Designing a small binder for a Neptunomonas YfiR family protein

Our target is a YfiR family protein from Neptunomonas, with this sequence: MMSTLKTLKIGRHLPQRRALPRLTLILLAMLFMYHSTARAEEVSNPLDDIKSVYIFNFLSFIDWPEPQDDHYQLCIVAQRSMYERIAAVVSGEQIEGRPISMRMLESDIRGCHLVYWQAGMPISDAELAQLKASNALLVSDKNNFISNGVGMVAFETRGRKVRVAMNLTAMENAGFKVSSKLLRVVRIER

The site is built mostly from helices, with a loop and a stretch of strand contributing, and it mixes hydrophobic, polar and charged side chains. We start from a 64-residue minibinder: MSEERERLKEEARRFYEARGLSLDDEADTMLLLIAFLLEMKARGVSLQSAQSAFFEFLEEEERQ

Backbone model:
């Protein structure tokens, strides 16, 4: 006589139960979008890594004309992604006990040992005049950077290869000395 | 030459032997140097130590 079908009223749910599948789908979509954006941050540009290691090699194989500070100062005009690549390579590194400091270059190039100016970043006439008056090593991947009489070191990209070109005359006139190890792997102009 | 420098030099040799790049080609040699420096940095080796070890490896290869 005691057949108690404790059948829960599953078929007539509160509106919240029908909202759960849609809310779950929205949460899964947001999680998928979150994972997709997180994966995108891992995309590496191997040419940017190559240029970043070259910048370290320039500090190692070039002697500056003035008495050096207690550190090397890199001054960067680049997209943030390129700045972060260079920072990842040189972070925590030293050259003969001198640490390497980095900053975005805005208006004052005083105290810079190396200025890297990425292609796609415009140069004003005033900025160009500051660069020409500085004692910094001038490095860029702009086309014709060294042939216009401003630049000292240029990255040249052809396909998947990065090569380095140097205006050795301009560098020597500015008092830089370049190790024979570096000269083995760069192209000399002028 | 320290024991650490010898170990890094042997790491540079193994790195070269695993990759099939030519030390007769300047572009291959530079690519090998850069790849080695990045690998050693990932393992916590300073770039200057890895760089010095790589050039010692190259000098030995040139002497045969």
């Amino acid at each position: 006589m005691m057949s108690t079908l404790k059948t829960l009223k599953i078929g007539r749910h509160l509106p919240q139960r029908r909202a759960l599948p849609r809310l779950t789908l929205i949460l899964l979509a947001m999680l998928f979008m979150y994972h997709s954006t997180a994966r995108a941050e891992e995309v590496s540009n191997p040419l940017d890594d190559i240029k970043s290691v070259y910048i370290f090699n320039f500090l190692s194989f070039i002697d500056w004309p003035e008495p050096q500070d207690d550190h090397y100062q890199l001054c960067i005009v680049a997209q943030r992604s390129m700045y972060e690549r260079i920072a990842a390579v040189v972070s925590g590194e030293q050259i003969e006990g001198r640490p390497i400091s980095m900053r975005m270059l805005e208006s004052d190039i005083r105290g810079c040992h190396l200025v890297y100016w990425q292609a796609g970043m415009p140069i004003s006439d005033a900025e160009l005049a500051q660069l020409k008056a500085s004692n910094a090593l001038l490095v860029s991947d702009k086309n014709n950077f060294i042939s216009n009489g401003v630049g000292m070191v240029a990255f040249e990209t052809r396909g998947r290869k990065v090569r380095v070109a140097m205006n050795l005359t301009a560098m020597e006139n500015a008092g830089f000395k370049v190790s024979s190890k570096l000269l083995r792997v760069v192209r000399i102009e002028r | 030459m320290s024991e650490e420098r010898e170990r890094l030099k042997e790491e540079a040799r193994r790195f070269y032997e695993a990759r099939g790049l030519s030390l007769d080609d300047e572009a291959d040699t530079m690519l090998l140097l850069i790849a080695f420096l990045l690998e050693m940095k990932a393992r916590g080796v300073s770039l200057q130590s890895a760089q010095s070890a790589f050039f010692e490896f190259l000098e030995e290869e040139e002497r045969q």

Every structure and outcome here is a computed prediction, and none has been measured.

The binder meets the target through its second and third helices. Each variant is built on, and compared with, the best design so far, which I call the template. Replacements are always in the binder, and I will say when a residue belongs to the target.

We begin with p.Met30Phe and p.Gln48Asn. Met30, in the second helix, rests on target Tyr54 and Val185, while Gln48, in the third, touches target Ile95 and hydrogen-bonds to the Glu96 backbone. Predicted binding afterward is far weaker. Phe30 trades target Val185 for Ile50, and Asn48 only grazes the surface. A rigid ring may fit less well than flexible methionine, or the shorter amide may lack reach.

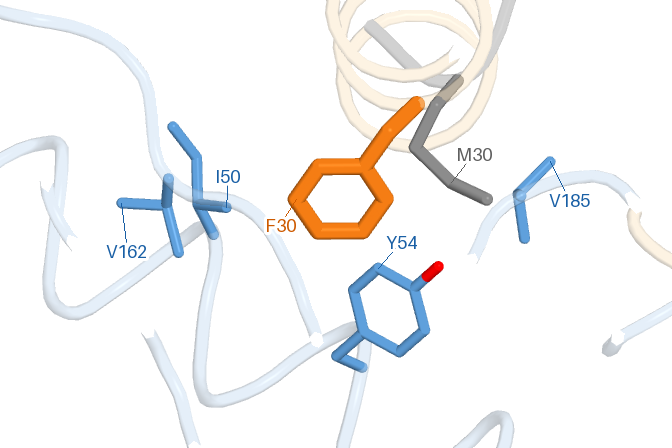
Here is p.Met30Phe, old side chain in gray and new in orange, with target Ile50, Tyr54, Val162 and Val185 in blue. These views use one predicted model apiece and draw its polar contacts as dashes; the text follows the consensus of the predictions, so the two can differ.

Now take p.Lys41Met with p.Glu62Trp. Lys41, in the second helix, lies against target Val89, hydrogen-bonds to the Val89 and Ser91 backbones and forms a salt bridge with Glu93. Glu62, in the third, pairs with target Arg184. The predicted verdict is a badly impaired binder. The pose shifts, and both positions make only packing contacts, which probably cannot repay the lost polar bonds.

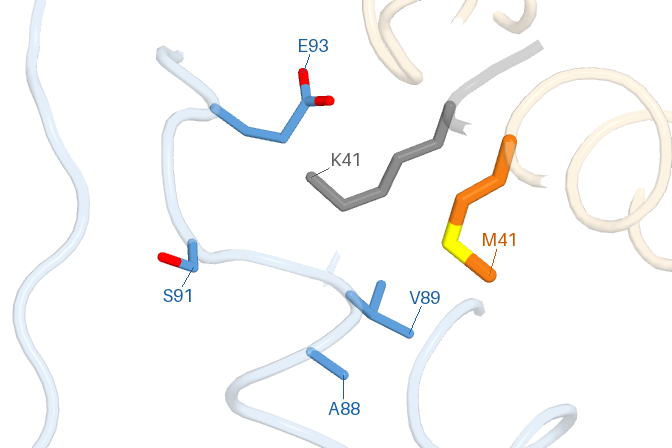
Replacement p.Lys41Met appears beside target Val89, Ser91 and Glu93.

Next come p.Leu47Phe and p.Glu62Gln. Leu47, in the third helix, nestles against target Phe56, Val89 and Glu93, its backbone bonding to Glu93, and Glu62 has its salt bridge. This variant is predicted to underperform the template. Phe47 keeps leucine's contacts in a shifted pose, while Gln62 lets go of target Arg184. Lost charge or added bulk could be responsible.

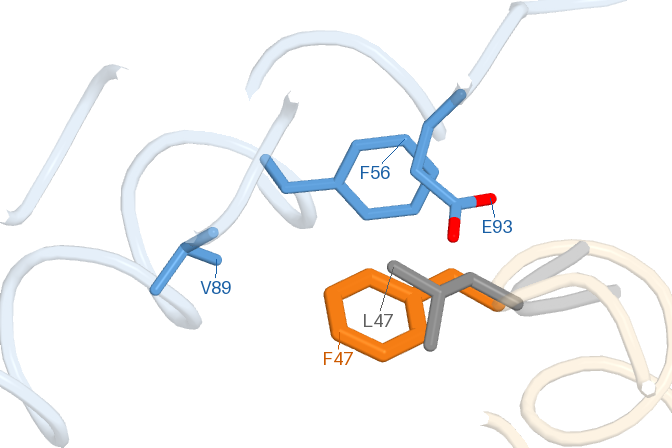
We see p.Leu47Phe with target Phe56, Val89 and Glu93, the old binder laid onto the new pose.

Consider p.Glu26Met with p.Gln51Phe. Glu26, in the second helix, brushes target Arg184. Gln51, in the third, hydrogen-bonds to target Asn57 and Ser60 and leans on Phe61. Modelled binding moves sharply downward. No reliable pose emerges, so it is only a guess that the ring suits those polar partners poorly.

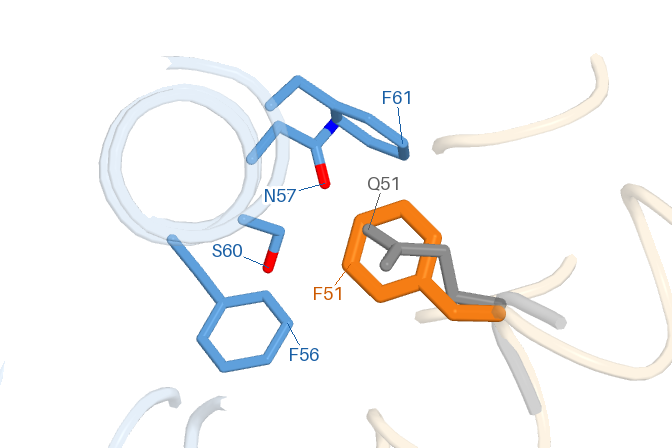
Target Phe56, Asn57, Ser60 and Phe61 accompany p.Gln51Phe.

Another variant combines p.Ile34Leu, p.Leu47Asp and p.Gln48Val. Ile34, in the second helix, sits on target Ile50, Val53 and Tyr54, while the other two hold the region around target Phe56 and Glu93 to Glu96. Predicted affinity falls steeply. The binder cannot be placed with confidence, though putting a charge on leucine's hydrophobic patch is a plausible cost.

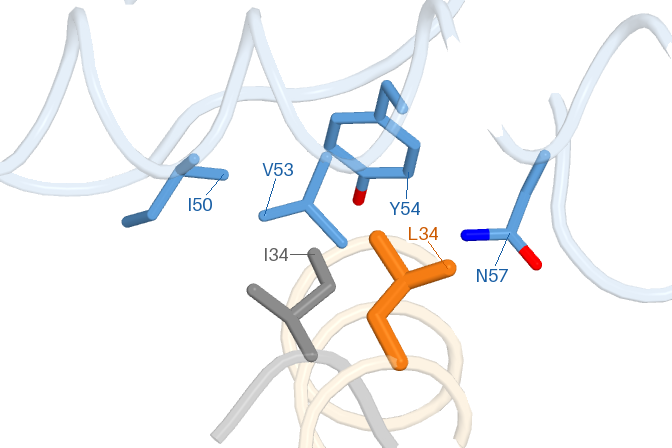
Replacement p.Ile34Leu is drawn with target Ile50, Val53, Tyr54 and Asn57.

Along the second helix we have p.Met30Ile, p.Leu38Ile and p.Lys41Phe. Met30 covers target Tyr54 and Val185, Leu38 touches target Val53, and Lys41 pairs with target Glu93. Binding is expected to be much weaker. The pose is again uncertain, leaving no contacts to interpret, although phenylalanine cannot supply lysine's polar bonds.

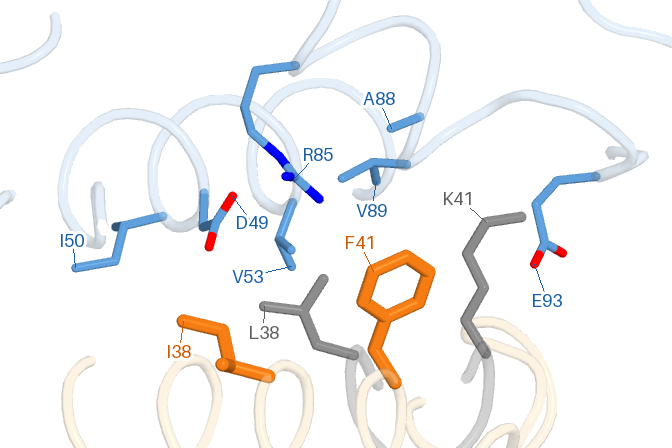
Here are p.Lys41Phe and p.Leu38Ile near target Asp49, Val53, Val89 and Glu93.

In the same helix come p.Asp28Glu and p.Leu31Asp. Asp28 has no lasting partner, and Leu31 only skims target Ile50. The computed verdict is an improved binder, which becomes the template. Asp31 forms salt bridges with target Lys161 and Arg163, while Glu28 stays unengaged. The pose shifts, bringing binder Glu26 onto target Arg184 and binder Leu38 onto target Asp49, and Gln48 loses its hydrogen bond. Charge pairing is the likely benefit, but neither replacement is tested alone.

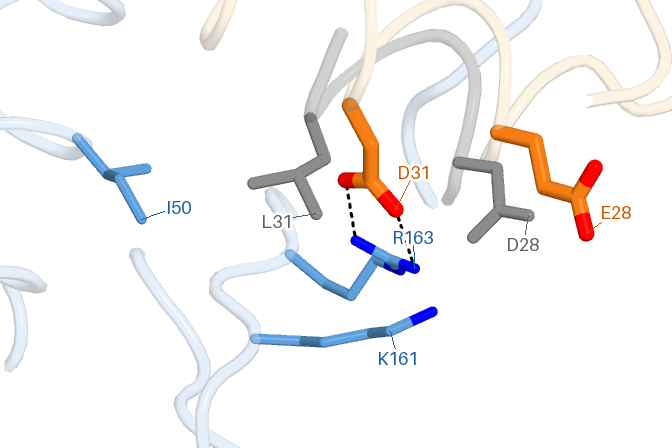
Replacements p.Leu31Asp and p.Asp28Glu appear with target Ile50, Lys161 and Arg163.

On this template we make p.Met30Ile and p.Leu38Arg. Met30 lies on target Tyr54 and Val185, and Leu38 on target Asp49 and Val53. The pair is predicted to fall far short of the template. Ile30 keeps the same partners, and Arg38 bridges to target Asp49 but leaves Val53. Binder Asp31 also loses target Arg163, so the new bridge may cost more than it brings.

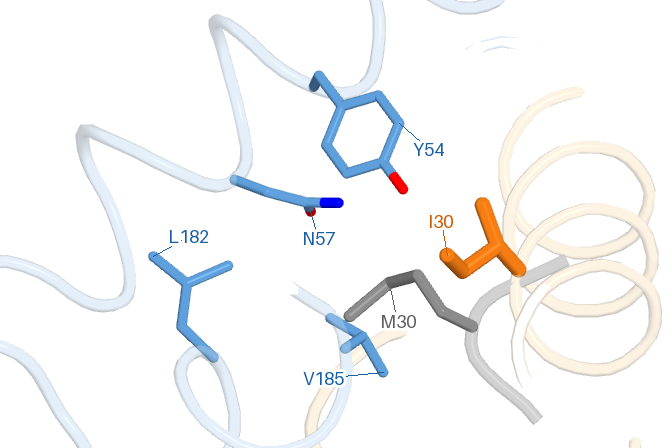
We see p.Met30Ile beside target Tyr54, Asn57, Leu182 and Val185.

The single replacement p.Gln51Ile changes the residue that bonds to target Asn57 and Ser60 and touches Phe61. In the model, binding moves downward. Ile51 gives up those partners for target Phe56, and binder Leu47 slips off target Val89. A branched hydrophobic side chain seems to fit here less well than slender, polar glutamine.

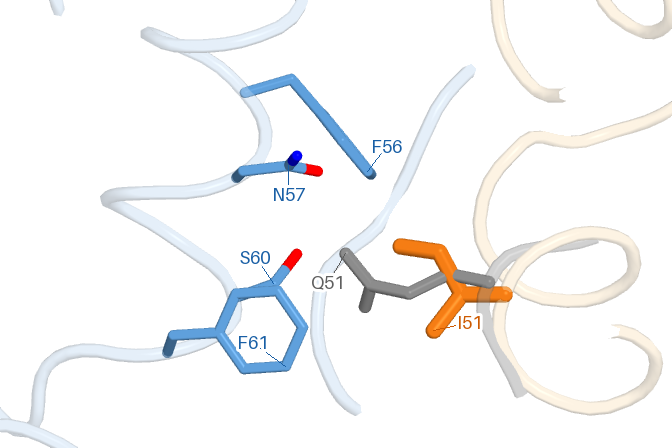
Replacement p.Gln51Ile is shown with target Phe56, Asn57, Ser60 and Phe61.

With p.Ile34Tyr we alter the residue seated on target Ile50, Val53 and Tyr54. Predicted affinity drops a long way. Yet tyrosine keeps those partners and adds a hydrogen bond to target Asn57. The contacts do not explain this result; perhaps the ring is too bulky to settle comfortably.

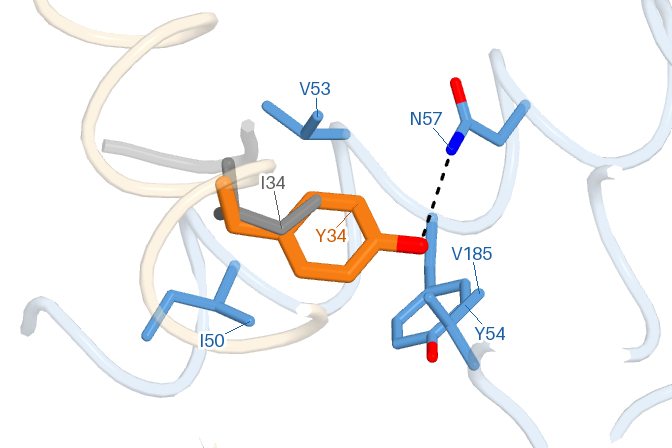
Target Ile50, Val53, Tyr54 and Asn57 are drawn around p.Ile34Tyr.

Now combine p.Ile34Ser, p.Lys41Asn and p.Phe55Ile. Ile34 has its hydrophobic seat, Lys41 its polar network, and Phe55, in the third helix, lies against target Phe61 and Lys181. Computed binding is far weaker. Ser34 retains only target Tyr54, now with a hydrogen bond, Asn41 disengages, and Ile55 keeps phenylalanine's partners. The shortened side chains at 34 and 41 are the likelier causes.

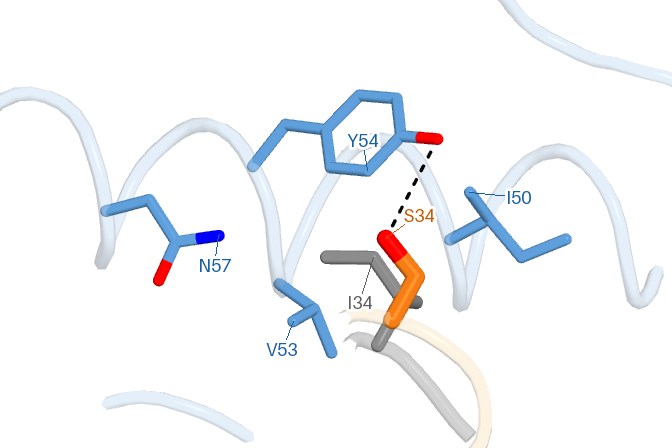
Here is p.Ile34Ser with target Ile50, Val53, Tyr54 and Asn57.

In the third helix we try p.Leu47Arg, p.Gln48Glu and p.Phe55Leu. Leu47 occupies the patch at target Phe56 and Val89, Gln48 hovers nearby, and Phe55 meets target Phe61 and Lys181. The prediction is a severely impaired binder, with no dependable pose. As with aspartate, a charge at 47 is a reasonable suspect, though not an isolated one.

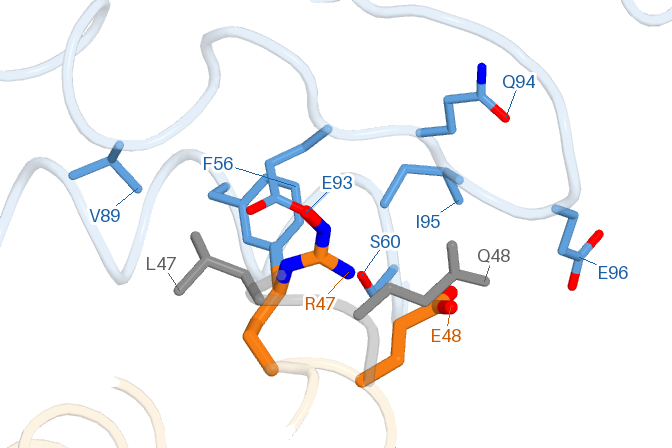
Replacements p.Leu47Arg and p.Gln48Glu appear near target Phe56, Val89, Glu93 and Glu96.

Take p.Asp31Leu with p.Leu47Val. Asp31 pairs with target Lys161 and Arg163, and Leu47 contacts target Phe56, Val89 and Glu93. This variant is modelled as trailing the template by a wide margin. The pose shifts, Leu31 exchanges the salt bridges for packing against target Ile50, and Val47 no longer reaches target Val89. Both losses probably matter.

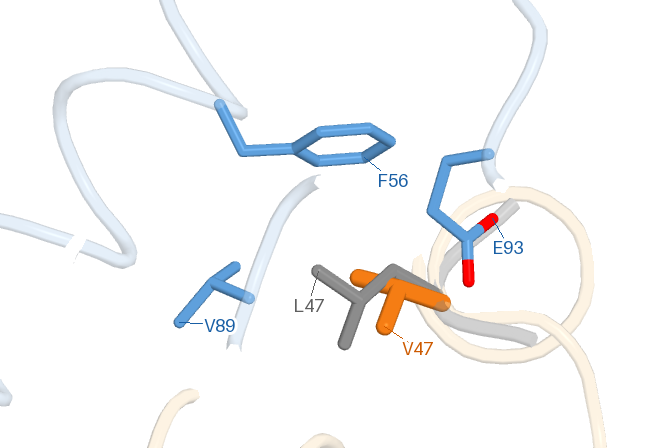
We see p.Leu47Val with target Phe56, Val89 and Glu93.

Next are p.Glu26Tyr, p.Lys41Val and p.Gln48Lys. Glu26 rests on target Arg184, Lys41 engages target Val89, Ser91 and Glu93, and Gln48 makes only glancing contact. Predicted binding moves downward. Tyr26 finds target Val186 and Arg187, Lys48 stays loose, and Val41 has no stable partner. Binder Leu38 loses its packing too, and these losses may outweigh what is gained.

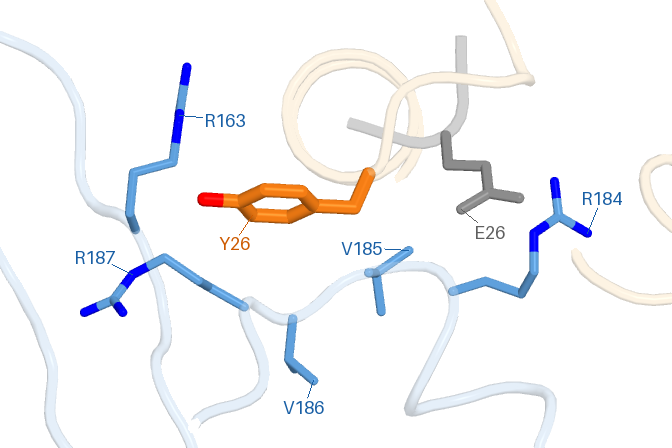
Replacement p.Glu26Tyr is drawn beside target Arg184, Val186 and Arg187.

Another set is p.Leu47Val, p.Gln51Tyr and p.Phe55Tyr. Leu47 reaches target Val89, Gln51 bonds to target Asn57 and Ser60, and Phe55 touches target Phe61 and Lys181. With these changes, expected affinity falls heavily. Val47 again misses target Val89, Tyr51 packs without the hydrogen bonds, and Tyr55 swaps target Phe61 for Arg184. Too little reach at 47 and too much bulk at 51 would fit the earlier variants.

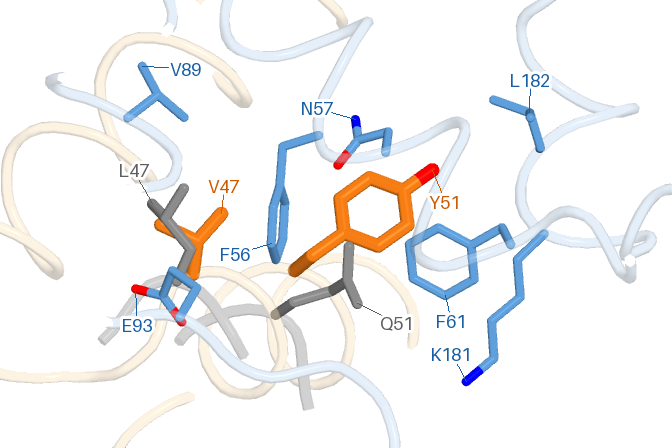
Here are p.Leu47Val and p.Gln51Tyr with target Phe56, Asn57, Phe61 and Val89.

The replacement p.Leu21Val falls in a binder loop, where leucine makes no sustained contact with the target. Predicted binding is stronger, and this variant becomes the template. Val21 has no steady partner either, so the contacts offer no explanation. An indirect effect on the loop's shape is possible.

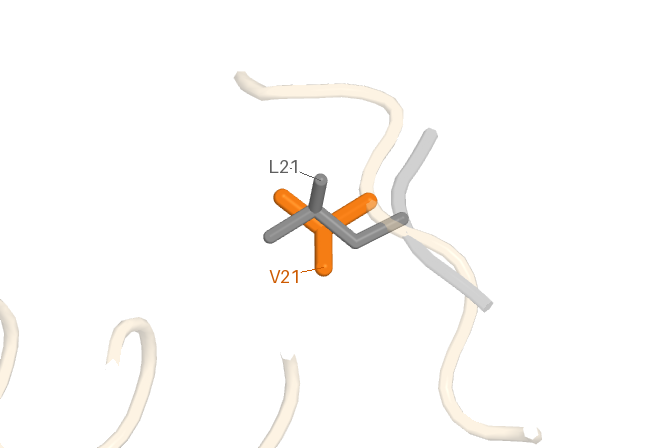
Replacement p.Leu21Val is shown with no target residue close enough to draw.

Now consider p.Glu17Ala, in the first helix, and p.Ala35Pro, in the second. Neither original residue engages the target. The modelled verdict is an impaired binder. The new residues also stay clear, but binder Met30 leaves target Tyr54 and picks up Arg184. Proline lacks the backbone hydrogen that helices use for bonding, so it may distort this one.

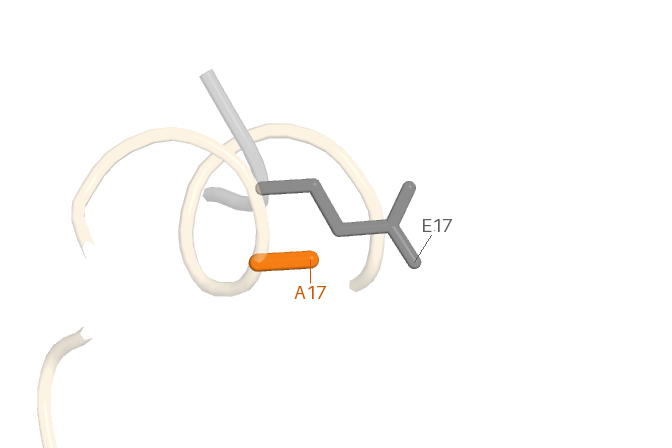
We see p.Glu17Ala, with no target residue near enough to appear.

We turn to p.Thr29Val, p.Leu33Lys and p.Phe55Asp. In the second helix, Thr29 has no regular partner and Leu33 grazes target Asn57, while in the third, Phe55 lies on target Phe61 and Lys181. This set is predicted to outperform the template, and it is kept. Asp55 forms a salt bridge with target Lys181, Lys33 brushes target Phe61, and Val29 remains free. The bridge may be the benefit, even as binder Gln51 loses its hydrogen bonds, but the replacements are not tested separately.

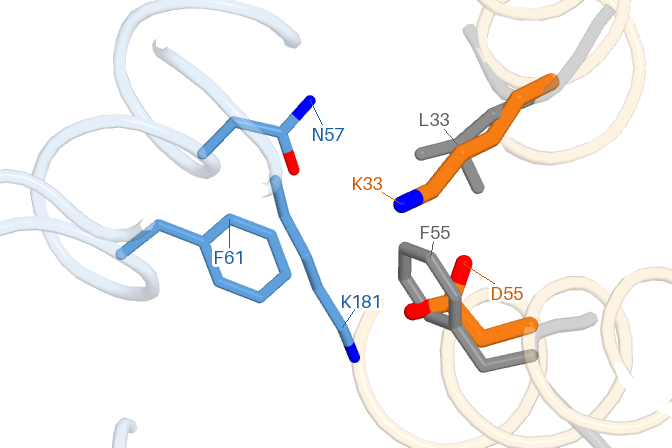
Replacements p.Phe55Asp and p.Leu33Lys appear with target Asn57, Phe61 and Lys181.

That variant is the best overall, with a confidently modelled interface and far better predicted binding than the start. It carries p.Leu21Val, p.Asp28Glu, p.Thr29Val, p.Leu31Asp, p.Leu33Lys and p.Phe55Asp, giving this sequence: MSEERERLKEEARRFYEARGVSLDDEAEVMDLKIAFLLEMKARGVSLQSAQSAFDEFLEEEERQ

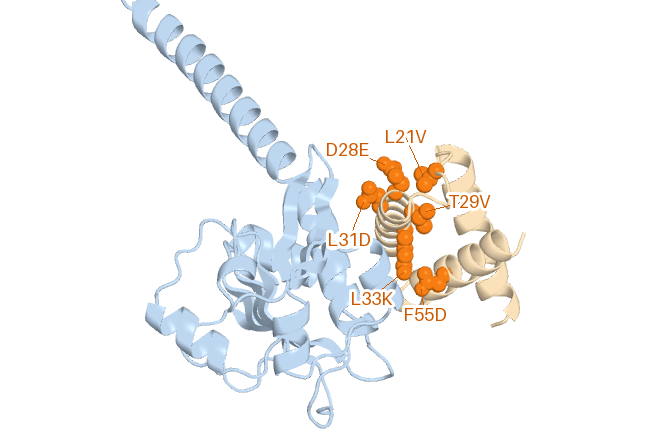
The whole final complex has the target in pale blue, the binder in pale orange and the side chains that differ from the start as orange spheres.

So what does this target want? The predictions favor a hydrophobic center of medium-sized, nonaromatic side chains: binder Met30 on target Tyr54 and Val185, binder Ile34 on target Ile50, Val53 and Tyr54, binder Leu37 and Leu38 on target Val53, and binder Leu47 spanning target Phe56 and Val89.

Around that center they favor complementary charges. Binder Lys41 pairs with target Glu93 and bonds to the nearby backbone. Acidic residues answer the target's basic ones, with Asp31 facing target Lys161 and Arg163, and Asp55 facing target Lys181. In the final model, binder Glu26 and Glu28 also bridge to target Arg184 and Lys161, respectively. Glutamine is preferred at binder position 51, beside target Phe61, and valine over leucine at 21, for reasons the contacts leave open.

The clearest things to avoid, each tested alone, are tyrosine at 34 and isoleucine at 51. Less certainly, because they come in combinations, the predictions disfavor a charged or shorter residue at 47, the removal of Lys41 or Asp31, and proline within the second helix.